Substitutions in a nanobody against a bacterial lysozyme

This site on a bacterial lysozyme posed a problem of mixed chemistry. Nonpolar side chains lay among charged ones on its helices, while the neighbouring loops presented aromatic rings. A nanobody had to cover the nonpolar surface without leaving buried polar groups short of partners.

Target sequence: MVQPMPQKVYDAVVSFAFNVGTGNACSSTLVKLLNQRRWADACHQLPRWVYVKGVFNQGLDNRRAREMAWCLKGA

Starting nanobody: EVQLLESGGGLVQPGGSLRLSCAASGFTFSNNWMSWVRQAPGKGPEWVSGIHSNGGLTYYADSVKGRFTISRDNSKNTLYLQMNSLRAEDTAVYYCARPSPNPYSPDPLYRGQGTLVTVSS

Modelled complex:
Amino acid sequence: MVQPMPQKVYDAVVSFAFNVGTGNACSSTLVKLLNQRRWADACHQLPRWVYVKGVFNQGLDNRRAREMAWCLKGA
Amino acid sequence: EVQLLESGGGLVQPGGSLRLSCAASGFTFSNNWMSWVRQAPGKGPEWVSGIHSNGGLTYYADSVKGRFTISRDNSKNTLYLQMNSLRAEDTAVYYCARPSPNPYSPDPLYRGQGTLVTVSS
């Protein structure tokens, strides 16, 4: 039986995917880990997504922190 | 060149305490989340704790919650882990880590050489 994604992980990932774009999300290491049902490992990918064109962005950083907190509650 | 240098490891009895430090250089420390990862002999790496770039939010693995405290001093480019109530299962090499900036690569973290913590009677 395939184990479903925990709801809080799903909510965090949807927020992430909306923000970075589904194409970028789907090709990411984060989603590869989700496909392996490695929920916590996937959550730990979020801090890698704080750059715009290679430059740190405080708004993205703050958003990842909220997504991380929610993600880890479900993992 | 990114450099992370861990220190503060050693031999301690169960119930004891240690404080680990990590000196960072070669990148803008205050723009990076930081974490501690440990690896026990013969085991895979285990994420221990993480801290937001400004220090305002902290995250812990369930196995260490209430016993370990992560902190950072961005003016000194230094990450800390205060470890209390140590147990034998905390024995591991502890690594300071930052996220790898390429989110498509399989290697998620840059880490130092580690510092050994041994919890033994």

All structures and outcomes here were predicted by computation, and none was tested experimentally. Residues were numbered sequentially along each chain, not by an antibody scheme.

At the start, the binder's CDR1 and CDR2 lay mainly against the target helix bearing Asp61, Ala65 and Met68, while CDR3 ran across target Ser27 to Thr29 and Pro47 to Tyr51. Every substitution was made in the binder, on the best design so far, called the baseline.

Variant 1. Tyr104→Asp replaced a CDR3 residue that rested against target Ser27, Ser28 and Trp49 and hydrogen-bonded through its backbone to Thr29. Introduced into this binder, it was a predicted setback for binding. No reliable pose emerged, but a short carboxylate probably could not cover the surface under the ring.

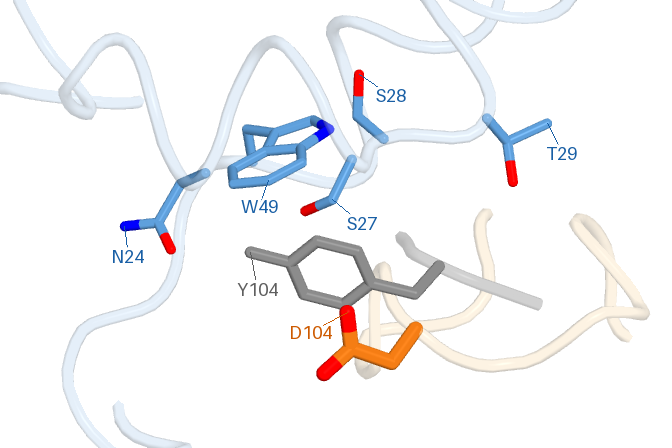
Tyr104→Asp near target Ser27, Ser28, Thr29 and Trp49, with the old side chain gray, the new one orange and target residues blue. Throughout, dashed lines are the polar contacts of just the one model drawn; the description keeps to bonds found in a majority of the models.

Variant 2. Pro99→Leu changed a CDR3 residue in contact with target Pro47 and Arg48. Predicted binding went down. Leucine kept those contacts, but binder His52 left target Ala65, and binder Ser105 lost its side-chain hydrogen bond to target Arg48. The proline may have been holding the loop in shape.

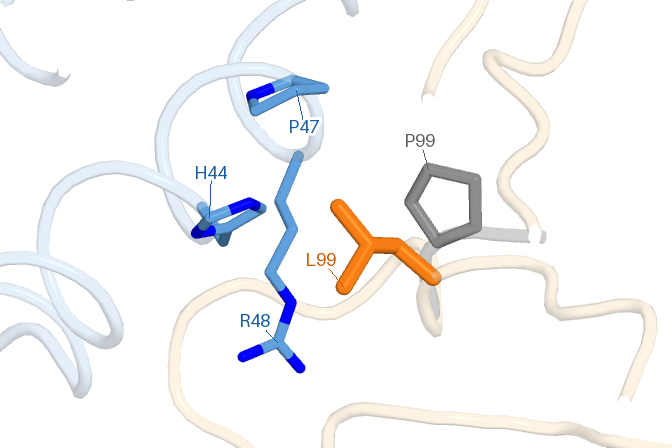
Pro99→Leu beside target His44, Pro47 and Arg48.

Variant 3. Pro101→Asp + Pro103→Leu + Ser105→Thr altered the middle of CDR3. On the target, Pro101 had touched Tyr51, Pro103 had touched Trp49 and made backbone hydrogen bonds to Thr29, and Ser105 had bonded to Thr29 and Arg48. With this variant, binding was expected to decrease sharply relative to the baseline. The binder could not be placed with confidence. Removing both prolines may have loosened the loop, though no substitution was isolated.

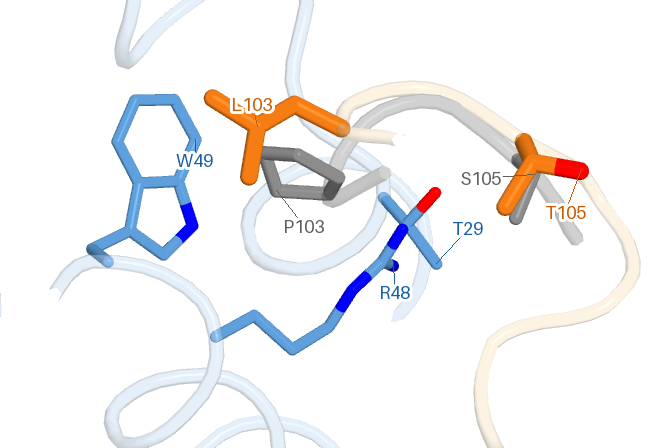
Pro103→Leu + Ser105→Thr with target Thr29, Arg48 and Trp49.

Variant 4. Ser53→Arg replaced a CDR2 hydroxyl that hydrogen-bonded to target Asp61. If this change was made, binding was predicted to be poorer. The pose was uncertain. Although its charge complemented the aspartate, arginine was perhaps too long for a partner so close.

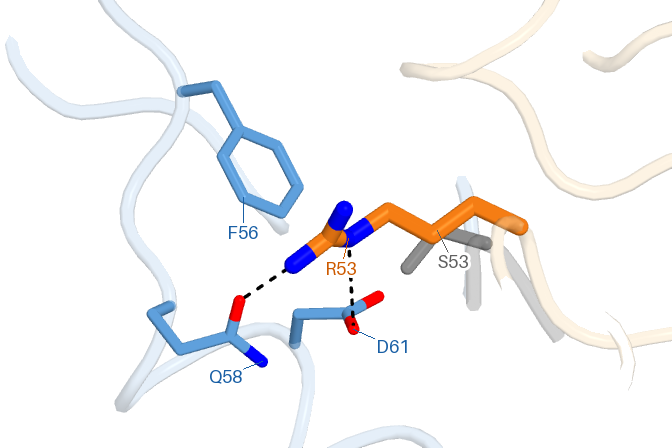
Ser53→Arg near target Phe56, Gln58 and Asp61.

Variant 5. Pro99→Ile put a branched side chain where proline met target Pro47 and Arg48. In this binder, it was a setback for computed binding. No dependable complex was obtained. Taken with leucine, the result suggested that proline's compact ring mattered more than added nonpolar bulk.

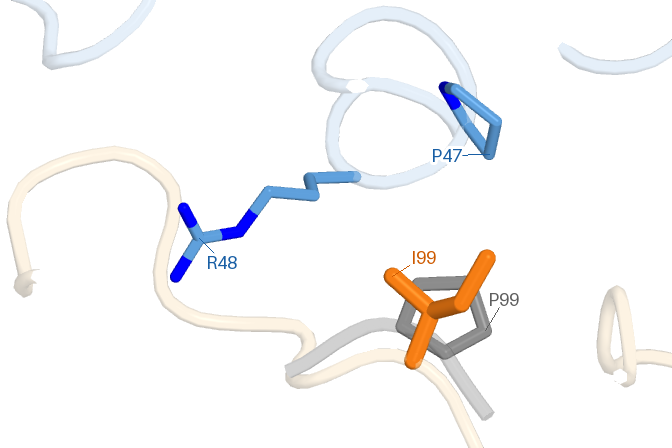
Pro99→Ile beside target Pro47 and Arg48.

Variant 6. Asn31→Trp + Asn102→Asp + Pro103→Trp changed residues that had, respectively, touched target Phe56, bonded through the backbone to Arg48, and engaged Thr29 and Trp49. Modelled binding went down. Without a trustworthy pose the cause stayed open, although either tryptophan could have crowded the interface.

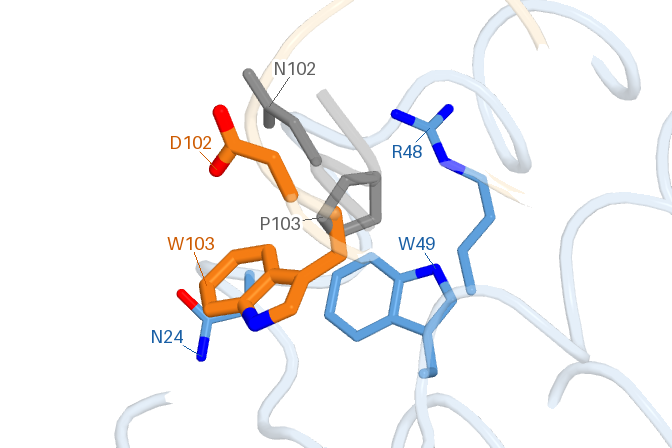
Asn102→Asp + Pro103→Trp with target Asn24, Arg48 and Trp49.

Variant 7. Trp33→Tyr + His52→Trp + Asn102→Asp involved every CDR. Trp33 had covered target Pro47, Arg64, Ala65 and Met68, His52 had touched target Asp61 and Ala65, and both had hydrogen-bonded to Asp61. The Asn102 backbone had bonded to target Arg48. Once these changes were made, binding was expected to increase, and the variant became the baseline. Trp52 now spanned target Pro47, Asp61, Arg64, Ala65 and Met68, Tyr33 kept Pro47 and Met68, and Asp102 retained the backbone bond. The rearranged rings may have fitted the helix well enough to offset their lost bonds to Asp61, but the credit belonged to the whole set.

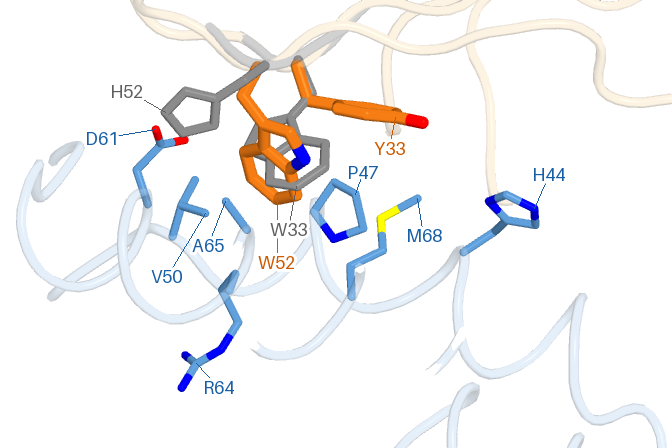
Trp33→Tyr + His52→Trp against target Pro47, Asp61, Arg64, Ala65 and Met68.

Variant 8. Asn31→Val + Ser53→Glu + Ser100→Pro replaced, in order, a contact with target Phe56 and hydrogen-bond partners of target Asp61 and Arg48. If these were made together, binding was predicted to be far poorer. No convincing pose was found. Glutamate could have repelled Asp61, and proline lacked the hydroxyl that Ser100 had offered Arg48.

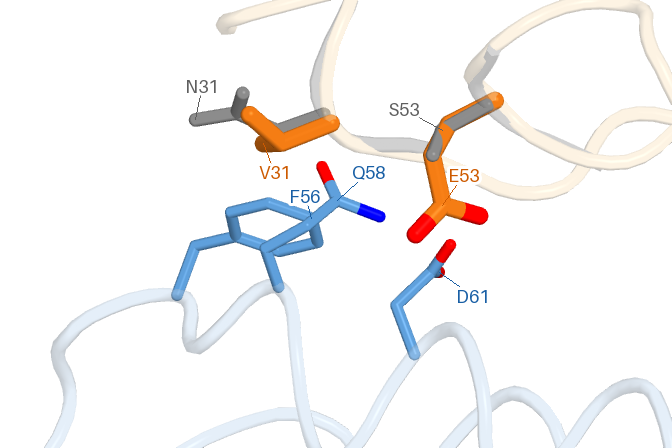
Asn31→Val + Ser53→Glu, superposed on the baseline pose, near target Phe56, Gln58 and Asp61.

Variant 9. Pro103→Tyr + Tyr104→Met + Pro108→Gln changed the pair that lay over target Ser27 to Thr29 and Trp49, plus a proline that grazed target Gln45 and Arg48. Introduced together, they were a large predicted setback. Tyr103 lay against target Arg48 and Trp49, Met104 reached only Ser27, and Gln108 brushed Arg48. Binder positions 103 to 105 all lost their backbone bonds to target Thr29, and the Ser105 side chain released Arg48, suggesting that the loop had shifted.

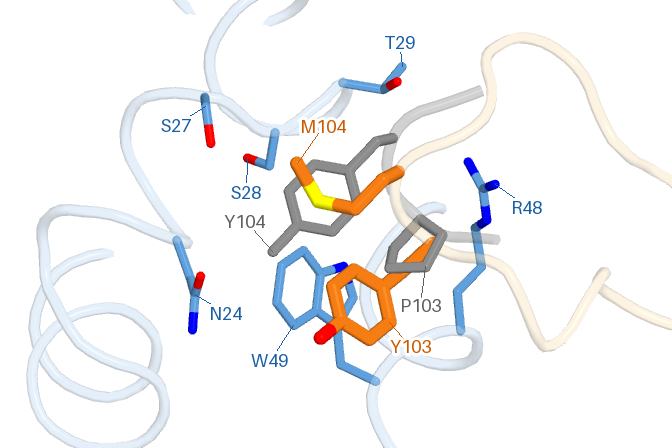
Pro103→Tyr + Tyr104→Met with target Ser27, Thr29, Arg48 and Trp49.

Variant 10. Ser53→Tyr exchanged the small hydrogen-bond partner of target Asp61 for a phenol. Computed binding went down steeply. The bond disappeared, and tyrosine only skimmed target Gln58. Its hydroxyl probably sat too far from the backbone to stand in for serine's.

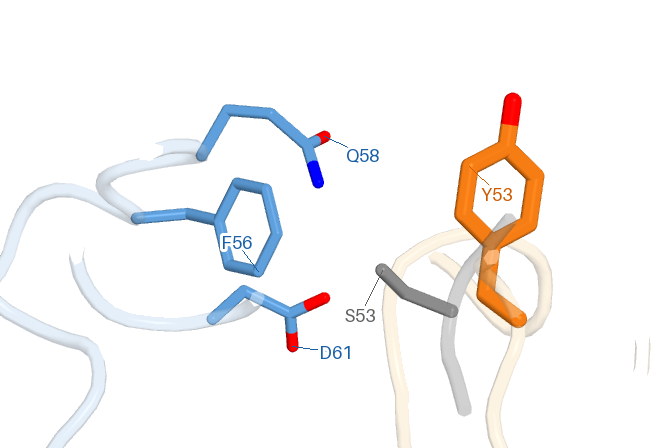
Ser53→Tyr near target Phe56, Gln58 and Asp61.

Variant 11. Leu109→Asp placed a charge at a CDR3 position with no lasting target contact. With it, binding was expected to increase relative to the baseline, and the substitution was carried forward. Asp109 formed a salt bridge with target Arg48. That pairing apparently outweighed the loss of binder Pro101's contact with target Tyr51 and of binder Ser105's side-chain bond to Arg48.

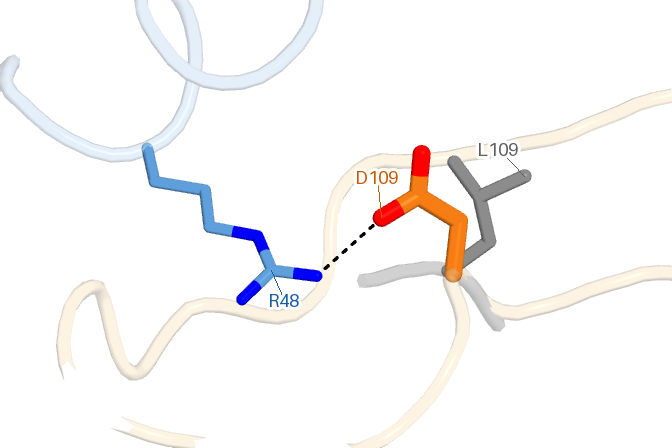
Leu109→Asp beside target Arg48.

Variant 12. Ser53→Pro + Ser105→Pro + Asp109→Asn altered, respectively, the partner of target Asp61, a residue whose backbone bonded to target Thr29 and Arg48, and the acid paired with Arg48. If all were made, modelled binding was far poorer. Pro53 touched Asp61 without a hydrogen bond, while Pro105 kept the backbone bonds. Neutral Asn109 made no stable contact, and binder Asp107 lost its backbone bond to Arg48. These polar losses plausibly added up.

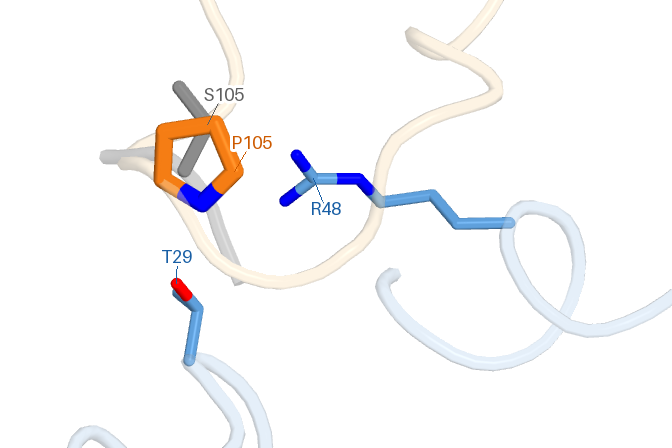
Ser105→Pro with target Thr29 and Arg48.

Variant 13. Trp52→His + Ser53→Glu + Asp102→Asn changed the ring spanning the target helix, the serine bonded to target Asp61 and a backbone partner of target Arg48. In this binder, the combination was a severe setback for predicted binding. The pose was unresolved. Less packing and a carboxylate next to Asp61 were both possible causes.

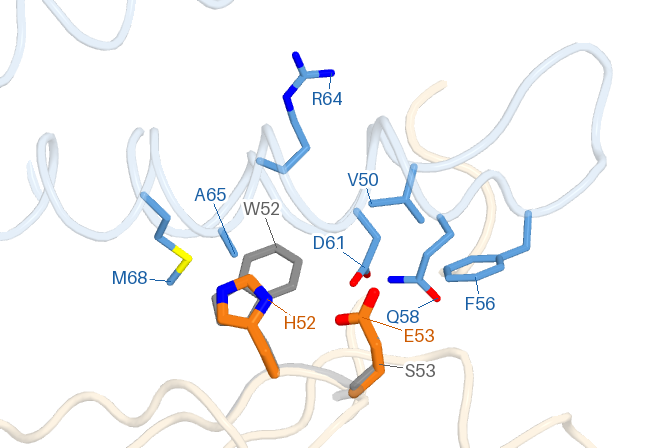
Trp52→His + Ser53→Glu, superposed on the baseline pose, near target Gln58, Asp61, Arg64, Ala65 and Met68.

Variant 14. Tyr104→Arg put a flexible cation in place of the ring lying on target Ser27, Ser28 and Trp49. Predicted binding went down greatly. Arginine hydrogen-bonded to target Asn24 and Ser27 but gave up the packing and the backbone bond to Thr29. Binder Pro101 regained target Tyr51, while binder Asp107 and Asp109 lost their bonds to target Arg48. The new polar contacts seemed a poor trade for a well-seated loop.

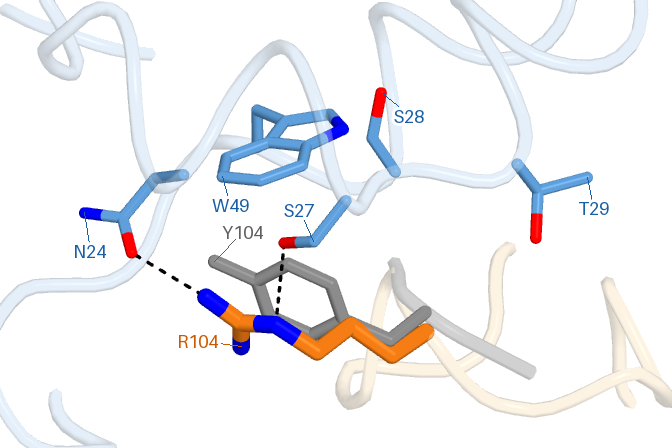
Tyr104→Arg among target Asn24, Ser27, Ser28, Thr29 and Trp49.

Variant 15. Asn31→Val + Tyr33→Trp + Trp52→His changed the neighbour of target Phe56 and restored the original rings over target Pro47, Ala65 and Met68. With this variant, binding was expected to fall far below the baseline. Val31 still touched Phe56, and Trp33 and His52 recovered their starting contacts, including the bonds to target Asp61. Binder Asp109 lost its salt bridge. This fitted a preference for Tyr33 with Trp52, although an effect of valine could not be excluded.

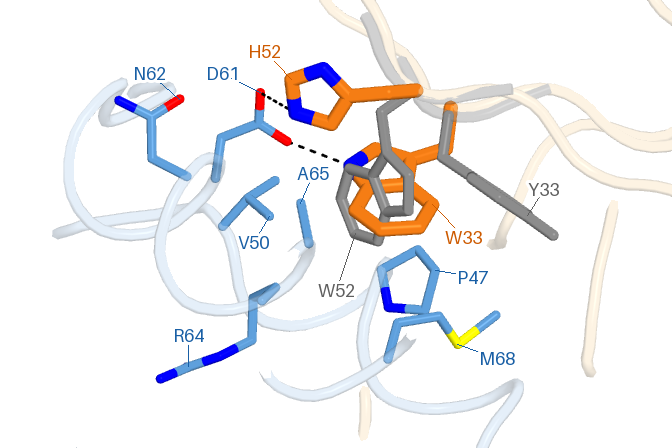
Tyr33→Trp + Trp52→His against target Pro47, Asp61, Arg64, Ala65 and Met68.

Variant 16. Ser105→Trp enlarged a residue whose backbone bonded to target Thr29 and Arg48. If it was made, binding was predicted to be poorer. Those bonds survived, but the indole added no contact, and binder Tyr104 lost its backbone bond to Thr29. The bulk may have nudged its neighbour out of position.

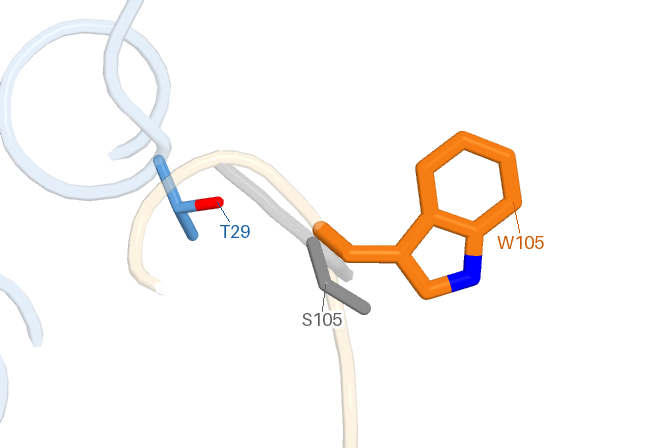
Ser105→Trp beside target Thr29.

Variant 17. Tyr104→Ser kept a hydroxyl but removed the ring that met target Ser27, Ser28 and Trp49. Introduced alone, it was a major setback for computed binding. The backbone bond to target Thr29 remained while the packing vanished, which pointed to the ring itself as important.

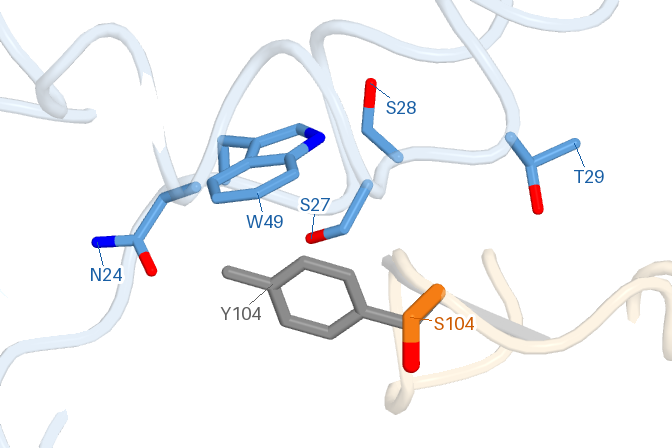
Tyr104→Ser near target Ser27, Ser28, Thr29 and Trp49.

Variant 18. Asn31→Pro + Tyr33→Gly + Tyr104→Trp replaced the residues that respectively touched target Phe56, the Pro47 and Met68 patch, and the surface around Ser27 and Trp49. Modelled binding went down sharply. No reliable placement emerged. Glycine removed a packing ring and proline may have distorted CDR1, so tryptophan at 104 could not be judged separately.

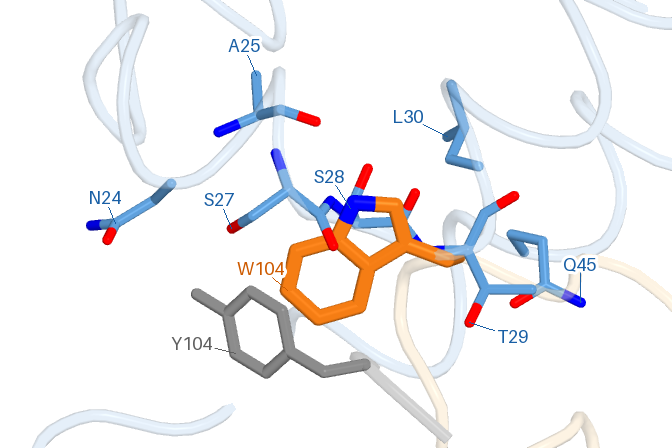
Tyr104→Trp, superposed on the baseline pose, near target Asn24, Ser27, Ser28 and Thr29.

Variant 19. Tyr33→His changed the ring resting on target Pro47 and Met68. With this variant, binding was expected to decrease greatly relative to the baseline. Histidine kept Pro47 but lost Met68, probably because it was too short and polar to cover the methionine.

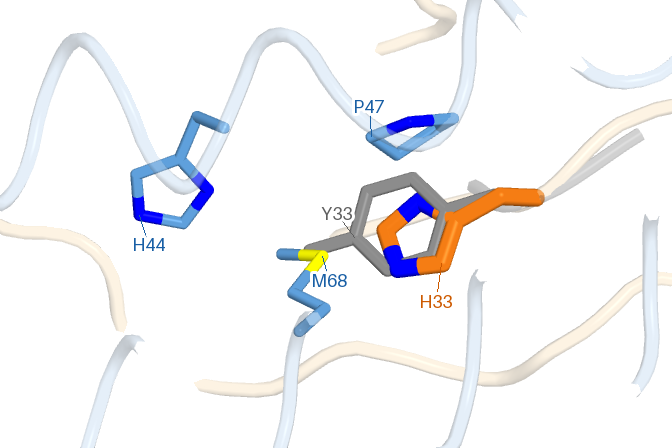
Tyr33→His with target His44, Pro47 and Met68.

The best design overall was variant 11, which carried Trp33→Tyr + His52→Trp + Asn102→Asp + Leu109→Asp. It was predicted to bind far better than the starting nanobody, and its interface was modelled with confidence.

Final nanobody: EVQLLESGGGLVQPGGSLRLSCAASGFTFSNNYMSWVRQAPGKGPEWVSGIWSNGGLTYYADSVKGRFTISRDNSKNTLYLQMNSLRAEDTAVYYCARPSPDPYSPDPDYRGQGTLVTVSS

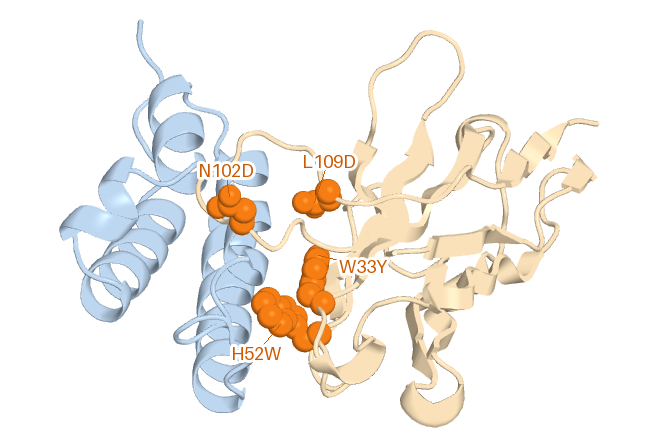
The whole final complex, with the target pale blue, the binder pale orange and side chains that differ from the start as orange spheres.

Over target Pro47 and the helix from Asp61 to Met68, the predictions favored broad aromatic cover, supplied by binder Tyr33 and Trp52. Beside these they favored the small Ser53, bonded to target Asp61, over every larger or charged replacement tried. Binder Trp47, Leu57 and Tyr59 extended the contact surface but were never varied.

In CDR3, the predictions favored proline at 99, a tyrosine ring at 104 against target Ser27, Ser28 and Trp49, and an acid at 109 paired with target Arg48. They also favored a loop, with Pro103 and a small Ser105, whose backbone could hydrogen-bond to target Thr29 and Arg48. The changes to avoid, on this computed evidence, were shrinking Tyr33, removing the ring at 104, adding bulk at 53, 99 or 105, and any combination that pulled the loop away from Thr29 or Arg48.